Engineer: The target is a DUF3168 domain-containing protein from Anaerotruncus colihominis: MGTINEWTTAIYCVLKEAFGETCTVGDETMQMEPPCLAVLLSQASQKPGPNGRGQRAVVFEVRGRFTSAAQMREAADTLFASLGLLTLPDGTCLRGCGMRCEAAYGLLHFFVRYEGVVSAVREIPVMEDLKRVQTSD

The starting design is a 93-residue minibinder: SPSASMEYFMREAARITRRRAIRQGADPGEVRRAEADVFRALDAGASALEIYRASMRLIGLLKSPRSRQRLTQFVDHIIRLYFPKDEQAEVFN

Here is the predicted structure of the unmutated complex.
């Protein structure tokens, strides 16, 4: 079980624990009142491997808007302290790597990379709604 | 499995809510019973609406209105991610 949505939701868990009283956490800061954080997919790559498995690397951006520079700096420290380890539903843990933080245009941009081995098999989801044509002989 | 992921994240949301409610001064027995109700609904394979109602009863024990809003948003996110649109409509309408 290794969907990008699972990795994203695991980050939400970490942030809700760390920022529950401080910030609204969601997927778009421009629609939220500060203080707020959004988890954005920045980059993902997956190299196929044997047995329907692949090596995945994902860079997430946690983007924040705050009511003061001091609040922003405190949030940066919390992000560095909190995103070192993700626990996924199957019990595997991903280590956060390459953490960096930039303040630009009134926004905090925090980047972290996670790598892991994932199932490369994808279900055929919404297209299963298509009516099947049966041939009779 | 999407169902296994939903159950995991709902349990995590409940645990975060319990810890926060106790820190805020809610009665630990009342909080743990409400948390157990969420776990039972998940174990029983209850509908999205039943799981949501149990989750909202637990969230209602948070003393901070800001905490209630933010944990509700997290539960809403999980519902929107893992349940069909018709079940989502029953929860949100």
């Amino acid at each position: 079980m290794g969907t990008i949505n699972e990795w994203t939701t695991a980050i939400y868990c970490v942030l809700k624990e760390a920022f529950g009283e401080t910030c609204t956490v969601g997927d778009e800061t421009m629609q939220m009142e500060p203080p707020c954080l959004a988890v954005l997919l920045s980059q993902a790559s997956q190299k196929p491997g044997p047995n329907g498995r692949g090596q995945r690397a994902v860079v997430f951006e946690v983007r924040g808007r705050f009511t003061s520079a001091a609040q922003m700096r405190e949030a940066a420290d919390t992000l560095f302290a909190s995103l070192g380890l993700l626990t996924l539903p199957d019990g595997t843990c991903l280590r956060g790597c390459g953490m960096r933080c930039e303040a630009a245009y009134g926004l905090l941009h925090f980047f972290v990379r996670y790598e892991g081995v994932v199932s490369a098999v994808r279900e055929i989801p919404v297209m299963e709604d298509l009516k099947r044509v049966q041939t009779s002989d | 499995s999407p169902s296994a992921s939903m159950e995991y994240f709902m349990r995590e949301a409940a645990r975060i809510t319990r810890r926060r409610a106790i820190r805020q001064g809610a009665d630990p027995g009342e909080v743990r019973r409400a948390e157990a109700d969420v776990f039972r609904a998940l174990d029983a394979g209850a509908s999205a609406l039943e799981i949501y109602r149990a989750s909202m009863r637990l969230i209602g024990l948070l003393k901070s209105p800001r905490s209630r809003q933010r944990l509700t948003q997290f539960v809403d996110h999980i519902i929107r991610l893992y349940f069909p649109k018709d079940e989502q409509a029953e929860v949100f309408n």

How does it sit?

Analyst: All structures and outcomes here are computed rather than measured, so real binding may differ. Binder helices 1 and 4 lie against the target helix running from Asn5 to Thr22. The binder's Phe9 and Phe74 meet around target Cys13, its Tyr8 reaches target Leu88 and Pro89, and several polar side chains face target Glu17 and Glu21.

Engineer: What does Ser5Asn/Arg20Asn/Ser67Tyr do to the binder?

Analyst: Ser5 hydrogen-bonds to target Glu6, Arg20 to the backbone of target Lys16 and Glu17, and Ser67 to target Glu21. With these mutations, predicted affinity is lower and no reliable pose emerges. Asparagine may be too short to replace arginine's bonds, though any of the three could be responsible.

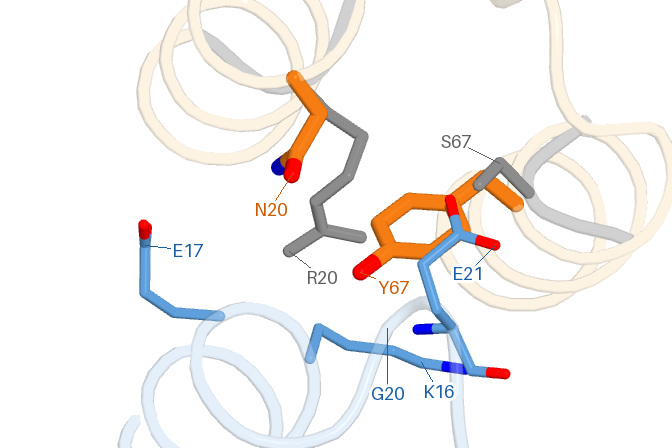
Arg20Asn and Ser67Tyr are overlaid on the earlier pose near target Lys16, Glu17 and Glu21, with old side chains gray, new ones orange and target residues blue. These views use one predicted model apiece and draw its polar contacts as dashes; the text goes by what most predictions agree on, which may be fewer bonds.

Engineer: And Tyr8Lys/Arg66Lys/Gln73Leu?

Analyst: Tyr8 bonds to the target's Thr87 backbone and rests on its Leu88 and Pro89, while Arg66 and Gln73 graze target Glu21 and Thr24. Predicted affinity is lower. The placement is uncertain, but lysine plausibly covers that nonpolar patch less well than a ring.

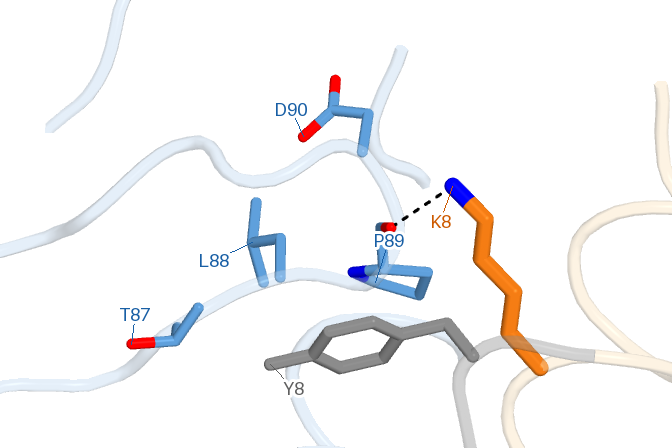
Tyr8Lys is shown beside target Thr87, Leu88 and Pro89.

Engineer: What about Ser5Phe/Glu12Asn/Ser64Asn?

Analyst: Ser5 bonds to target Glu6, Glu12 lies against target Cys13, and Ser64, in a loop, brushes target Glu21. This candidate has lower predicted affinity and no dependable pose. Phenylalanine cannot make serine's side-chain hydrogen bond, which may contribute.

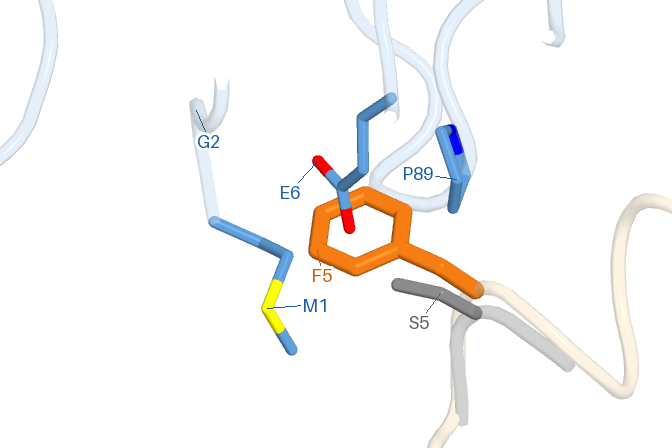
Ser5Phe is overlaid on the earlier pose near target Glu6 and Pro89.

Engineer: How does Phe9Gln/Arg19Lys/Arg20Tyr fare?

Analyst: Phe9 touches target Glu6, Thr9, Ala10, Cys13 and Pro89. Arg19 forms a salt bridge with target Glu17, beside Arg20's backbone bonds. Predicted affinity comes out lower, and the new contacts cannot be assigned. Making such a widely packed aromatic position polar is one likely cost.

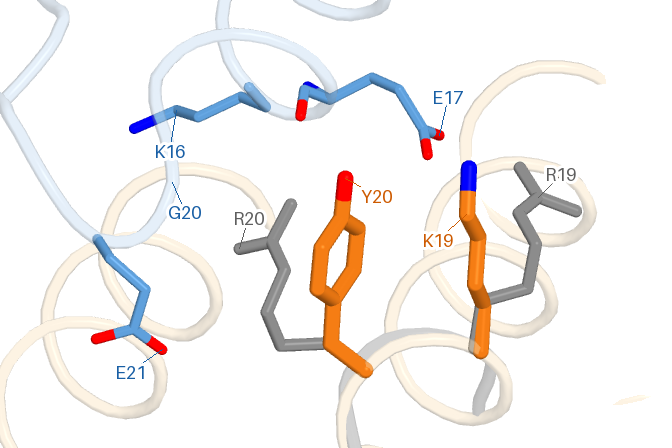
Arg20Tyr and Arg19Lys are placed on the earlier pose near target Lys16, Glu17 and Glu21.

Engineer: And Tyr8Met/Ile16His/Gln73Glu?

Analyst: Tyr8 covers target Leu88 and Pro89, Ile16 leans on target Glu17, and Gln73 skims target Thr24. The result is lower predicted affinity, without a trustworthy pose. Losing tyrosine's hydrogen bond or isoleucine's nonpolar packing could matter.

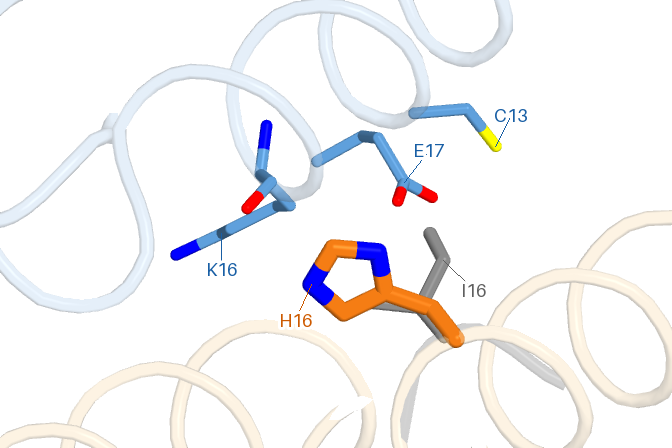
Ile16His is overlaid on the earlier pose beside target Cys13, Lys16 and Glu17.

Engineer: What happens with Ser67Asn/Arg70Met/Phe74Trp, all on helix 4?

Analyst: Ser67 bonds to target Glu21, Arg70 bonds to target Lys16 and the Glu21 backbone, and Phe74 contacts target Tyr12, Cys13 and Lys16. Predicted affinity is about the same, so the start remains the current lead.

The pose shifts. Asn67 bonds to the target's Glu21 backbone, Met70 rests on target Cys23 and Thr24, and Trp74 on target Cys13 and Lys16. Binder Arg23 gains a salt bridge to target Glu21 while binder Tyr8 loses its hydrogen bond, so gains and losses may cancel.

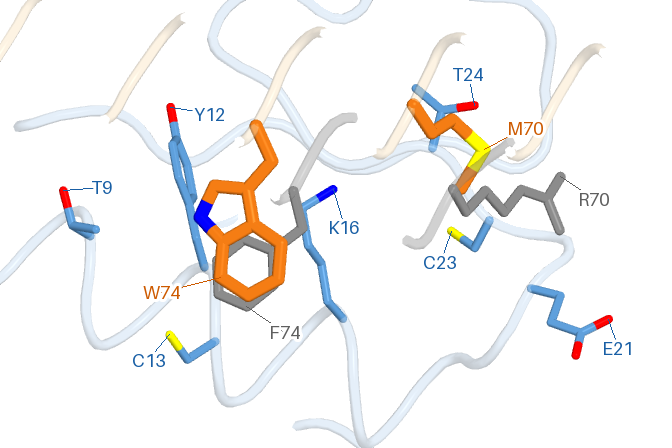
Arg70Met and Phe74Trp are shown with target Tyr12, Cys13, Lys16, Cys23 and Thr24.

Engineer: And Ser5Trp/Tyr8Ile/Arg20Gln?

Analyst: The original residues hydrogen-bond to the target at Glu6, at Thr87, and at Lys16 and Glu17, respectively. Predicted affinity is lower. No clear pose is available, but disturbing three bonding sites along helix 1 may loosen its fit.

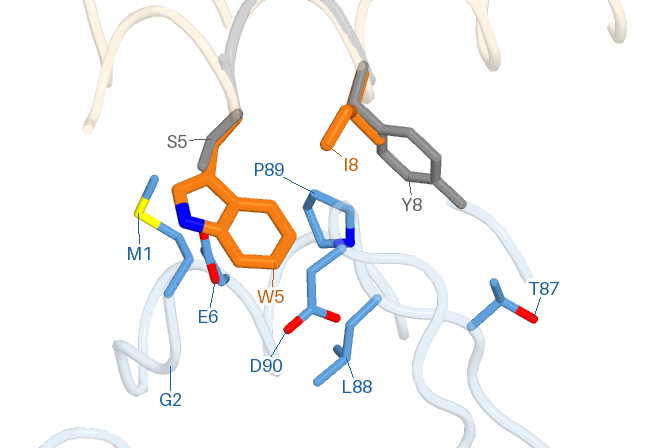
Ser5Trp and Tyr8Ile are laid onto the earlier pose near target Glu6, Thr87 and Pro89.

Engineer: What about Leu71Met?

Analyst: Leu71, on helix 4, has no persistent target contact. Predicted affinity is far higher, and this candidate becomes the current lead. Met71 makes no lasting contact either, but binder Ile16 now reaches target Cys13, and binder Tyr82 bonds to the backbone of target Asn5 and Glu6. Flexible methionine may let the helices settle differently, although direct contacts do not explain the gain.

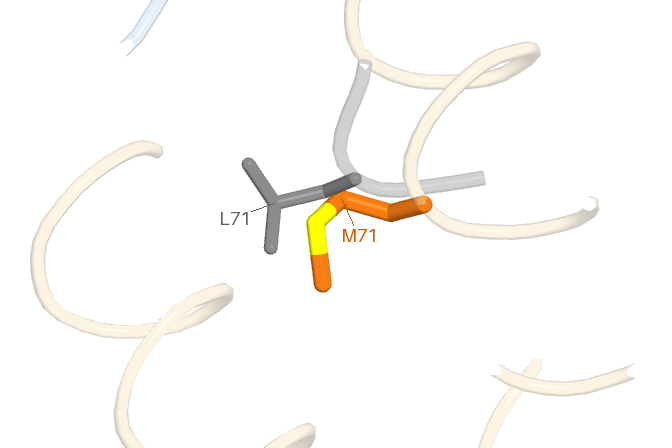
Leu71Met is shown with no target residue close enough to draw.

Engineer: On that background, what does Ile16Met/Arg70Val/Tyr82Glu do?

Analyst: Ile16 touches target Cys13, Arg70 now bonds to target Thr24, and Tyr82 bonds to target Asn5, Glu6 and Thr9. Predicted affinity is far lower. Met16 moves to target Lys16 and Glu17, Val70 touches that same lysine, and Glu82 keeps only the bond to target Thr9. Binder Tyr8 and Phe9 also lose contacts. Reduced packing on target Cys13 and an added acid near target Glu6 could both hurt.

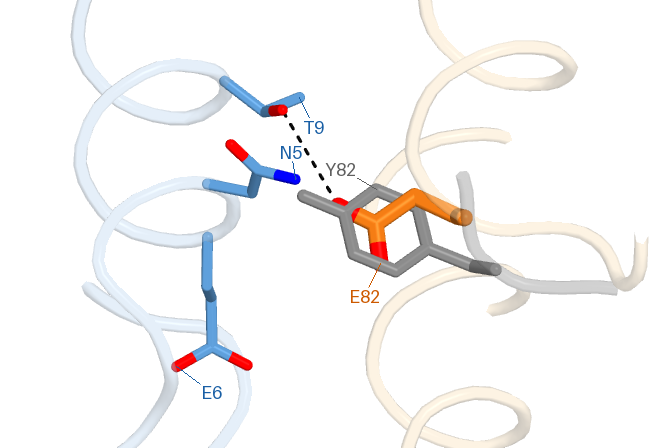
Tyr82Glu is shown with target Asn5, Glu6 and Thr9.

Engineer: And Phe9Ile/Phe74Asp/Leu81Phe?

Analyst: Both phenylalanines press against target Thr9 and Cys13, among others, while Leu81 grazes target Asn5 and Thr9. This candidate's predicted affinity is much lower, and its pose is unresolved. Removing both rings and putting a charge in their place probably disrupts the nonpolar center of the interface.

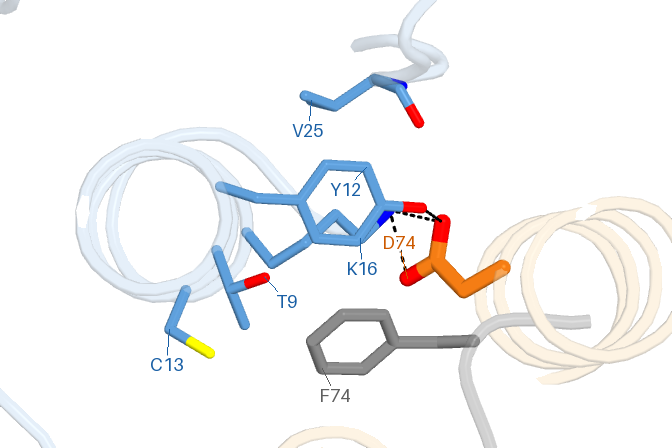
Phe74Asp is shown among target Thr9, Tyr12, Cys13 and Lys16.

Engineer: What does Ala4Val do?

Analyst: Ala4, on helix 1, only brushes target Pro89. Predicted affinity is lower. Valine makes the same marginal contact, yet binder Tyr82 loses its bonds to the target's Asn5 and Glu6 backbone. The branched side chain, less suited to helices, may subtly alter the binder's seating.

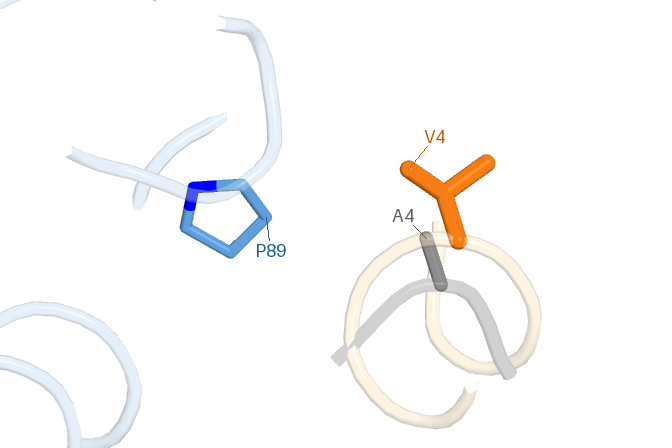
Ala4Val is shown beside target Pro89.

Engineer: How about Tyr8Lys/Arg23His/Arg70Met?

Analyst: Tyr8 engages target Thr87 through Pro89, Arg23 forms a salt bridge with target Glu17, and Arg70 bonds to target Thr24. Predicted affinity ends up far lower. Lys8 retains only target Pro89, His23 has no stable partner, and Met70 rests on target Glu21. New hydrogen bonds from binder Ser64, Arg66 and His77 apparently cannot make up for the losses.

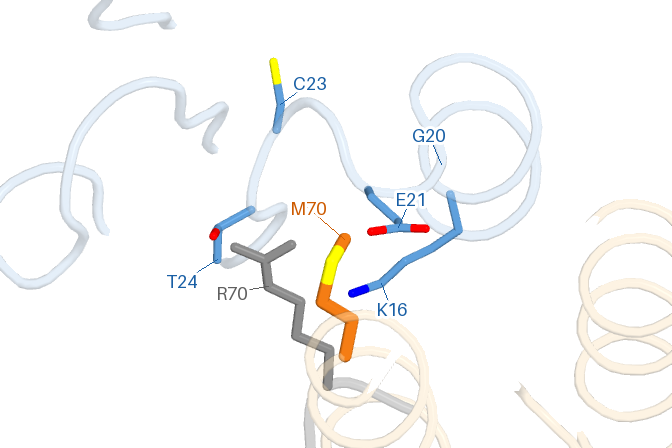
Arg70Met is shown with target Lys16, Glu21 and Thr24.

Engineer: And Arg70Asn?

Analyst: Arg70 both bonds to and lies against target Thr24. Predicted affinity is higher, so Asn70 joins Met71 in the current lead. It hydrogen-bonds to target Lys16 and to the backbone of target Gly20, Cys23 and Val25. A short amide that both donates and accepts hydrogen bonds seems to suit the backbone exposed where the target helix ends. The gain comes despite binder Tyr8 and Tyr82 each losing a bond.

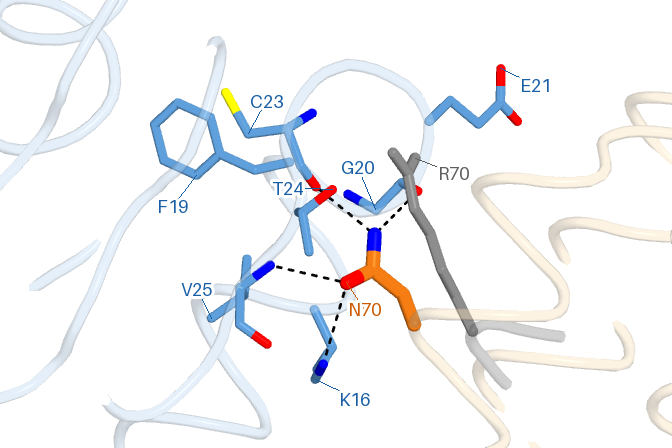
Arg70Asn is shown among target Lys16, Gly20, Cys23 and Val25.

Engineer: What about Arg20His/Gln73Asp/Phe74Leu?

Analyst: Arg20 bonds to the target's Lys16 and Glu17 backbone and pairs with its Glu21. Gln73 grazes target Lys16 and Val25, and Phe74 contacts target Thr9, Tyr12, Cys13 and Lys16. This candidate has higher predicted affinity, and all three mutations enter the current lead.

His20 keeps the bond to target Glu17, Asp73 brushes target Lys16, and Leu74 still covers target Cys13 and Lys16. Binder Arg66 gains a bond to the target's Glu21 backbone. Smaller side chains may allow a closer fit, and aspartate may attract the lysine, but no single mutation can be credited.

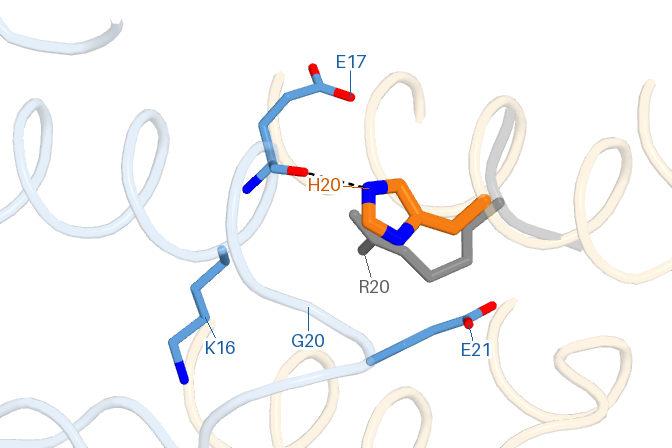
Arg20His is shown with target Lys16, Glu17, Gly20 and Glu21.

Engineer: What happens with Arg19Glu?

Analyst: Arg19 makes a salt bridge with target Glu17. Predicted affinity is essentially unchanged, and the mutation is not kept. Glu19 puts like charges close together, but binder Arg15 takes over the bridge and binder Arg23 pairs with target Glu21. The neighboring arginines seem to cushion the reversal.

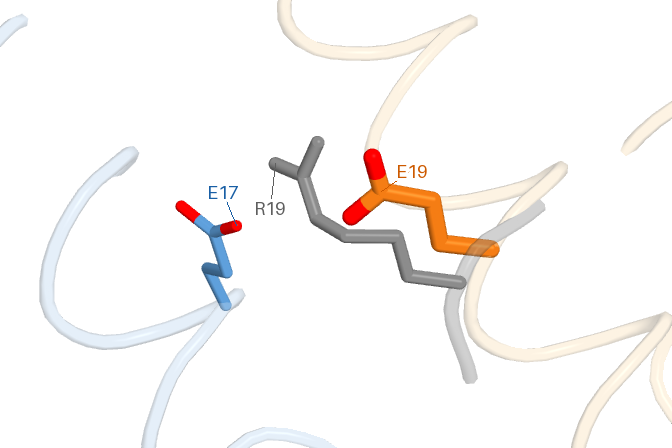
Arg19Glu is shown beside target Glu17.

Engineer: And Pro2Met?

Analyst: Pro2, at the start of helix 1, has no regular target partner. Predicted affinity holds about level, so the current lead stays. Methionine finds no partner either, suggesting that this position matters little to the interface.

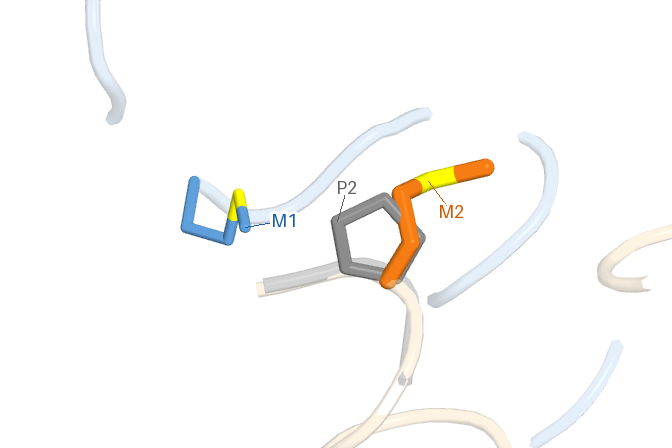
Pro2Met is shown near target Met1.

Engineer: What does Arg66Lys do?

Analyst: Arg66 bonds to the backbone of target Glu21 and Thr22 and touches target Cys23 and Pro35. Predicted affinity is similar, and arginine stays. Lys66 keeps the target Thr22 bond and Cys23 contact, while binder Arg23 gains a salt bridge to target Glu21, perhaps offsetting what is lost.

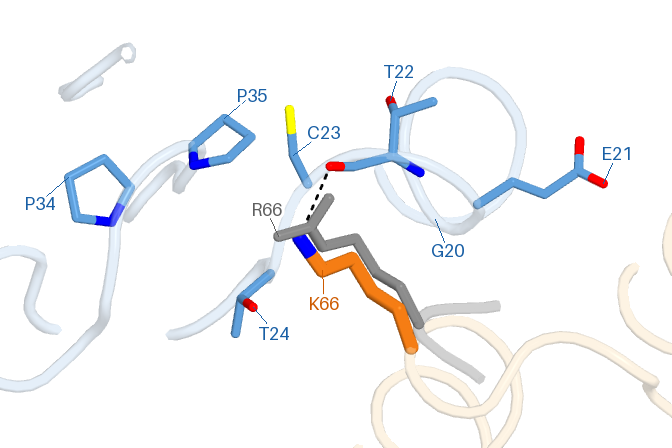
Arg66Lys is shown with target Glu21, Thr22, Cys23 and Pro35.

Engineer: Which design is best overall?

Analyst: The one carrying Arg20His/Arg70Asn/Leu71Met/Gln73Asp/Phe74Leu has far higher predicted affinity than the start, with a confidently modelled interface. Its sequence is: SPSASMEYFMREAARITRRHAIRQGADPGEVRRAEADVFRALDAGASALEIYRASMRLIGLLKSPRSRQNMTDLVDHIIRLYFPKDEQAEVFN

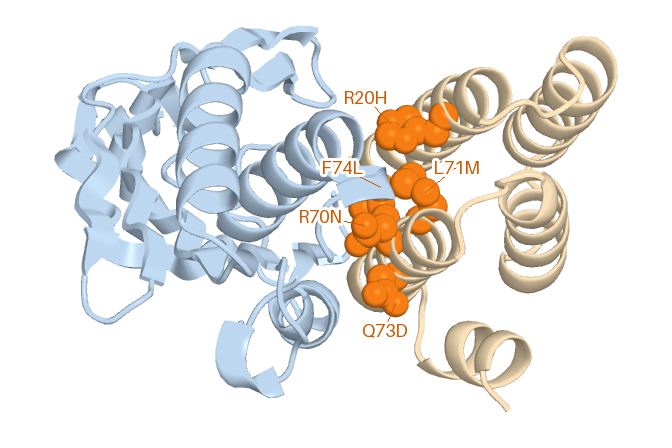
The whole complex shows the target in pale blue and the binder in pale orange, with side chains that differ from the start as orange spheres.

Engineer: So what does this target want from a binder?

Analyst: The predictions favor a nonpolar center with polar edges. Binder Phe9, Ile16 and Leu74 surround target Cys13, and binder Tyr8 covers target Leu88 and Pro89. Position 74 need not be aromatic. The clearest individual preferences are asparagine at binder position 70, bonding to the target's exposed backbone, and methionine at 71, which appears to act indirectly.

Around target Glu17, Glu21 and Thr22, the predictions favor basic or hydrogen-bonding side chains such as the binder's His20, Arg23, Gln24 and Arg66, with some latitude at positions 19 and 66. They argue against valine at binder position 4. They also discourage replacing the rings at 8 and 9 or putting acids at 74 and 82, though those warnings rest on combined mutations.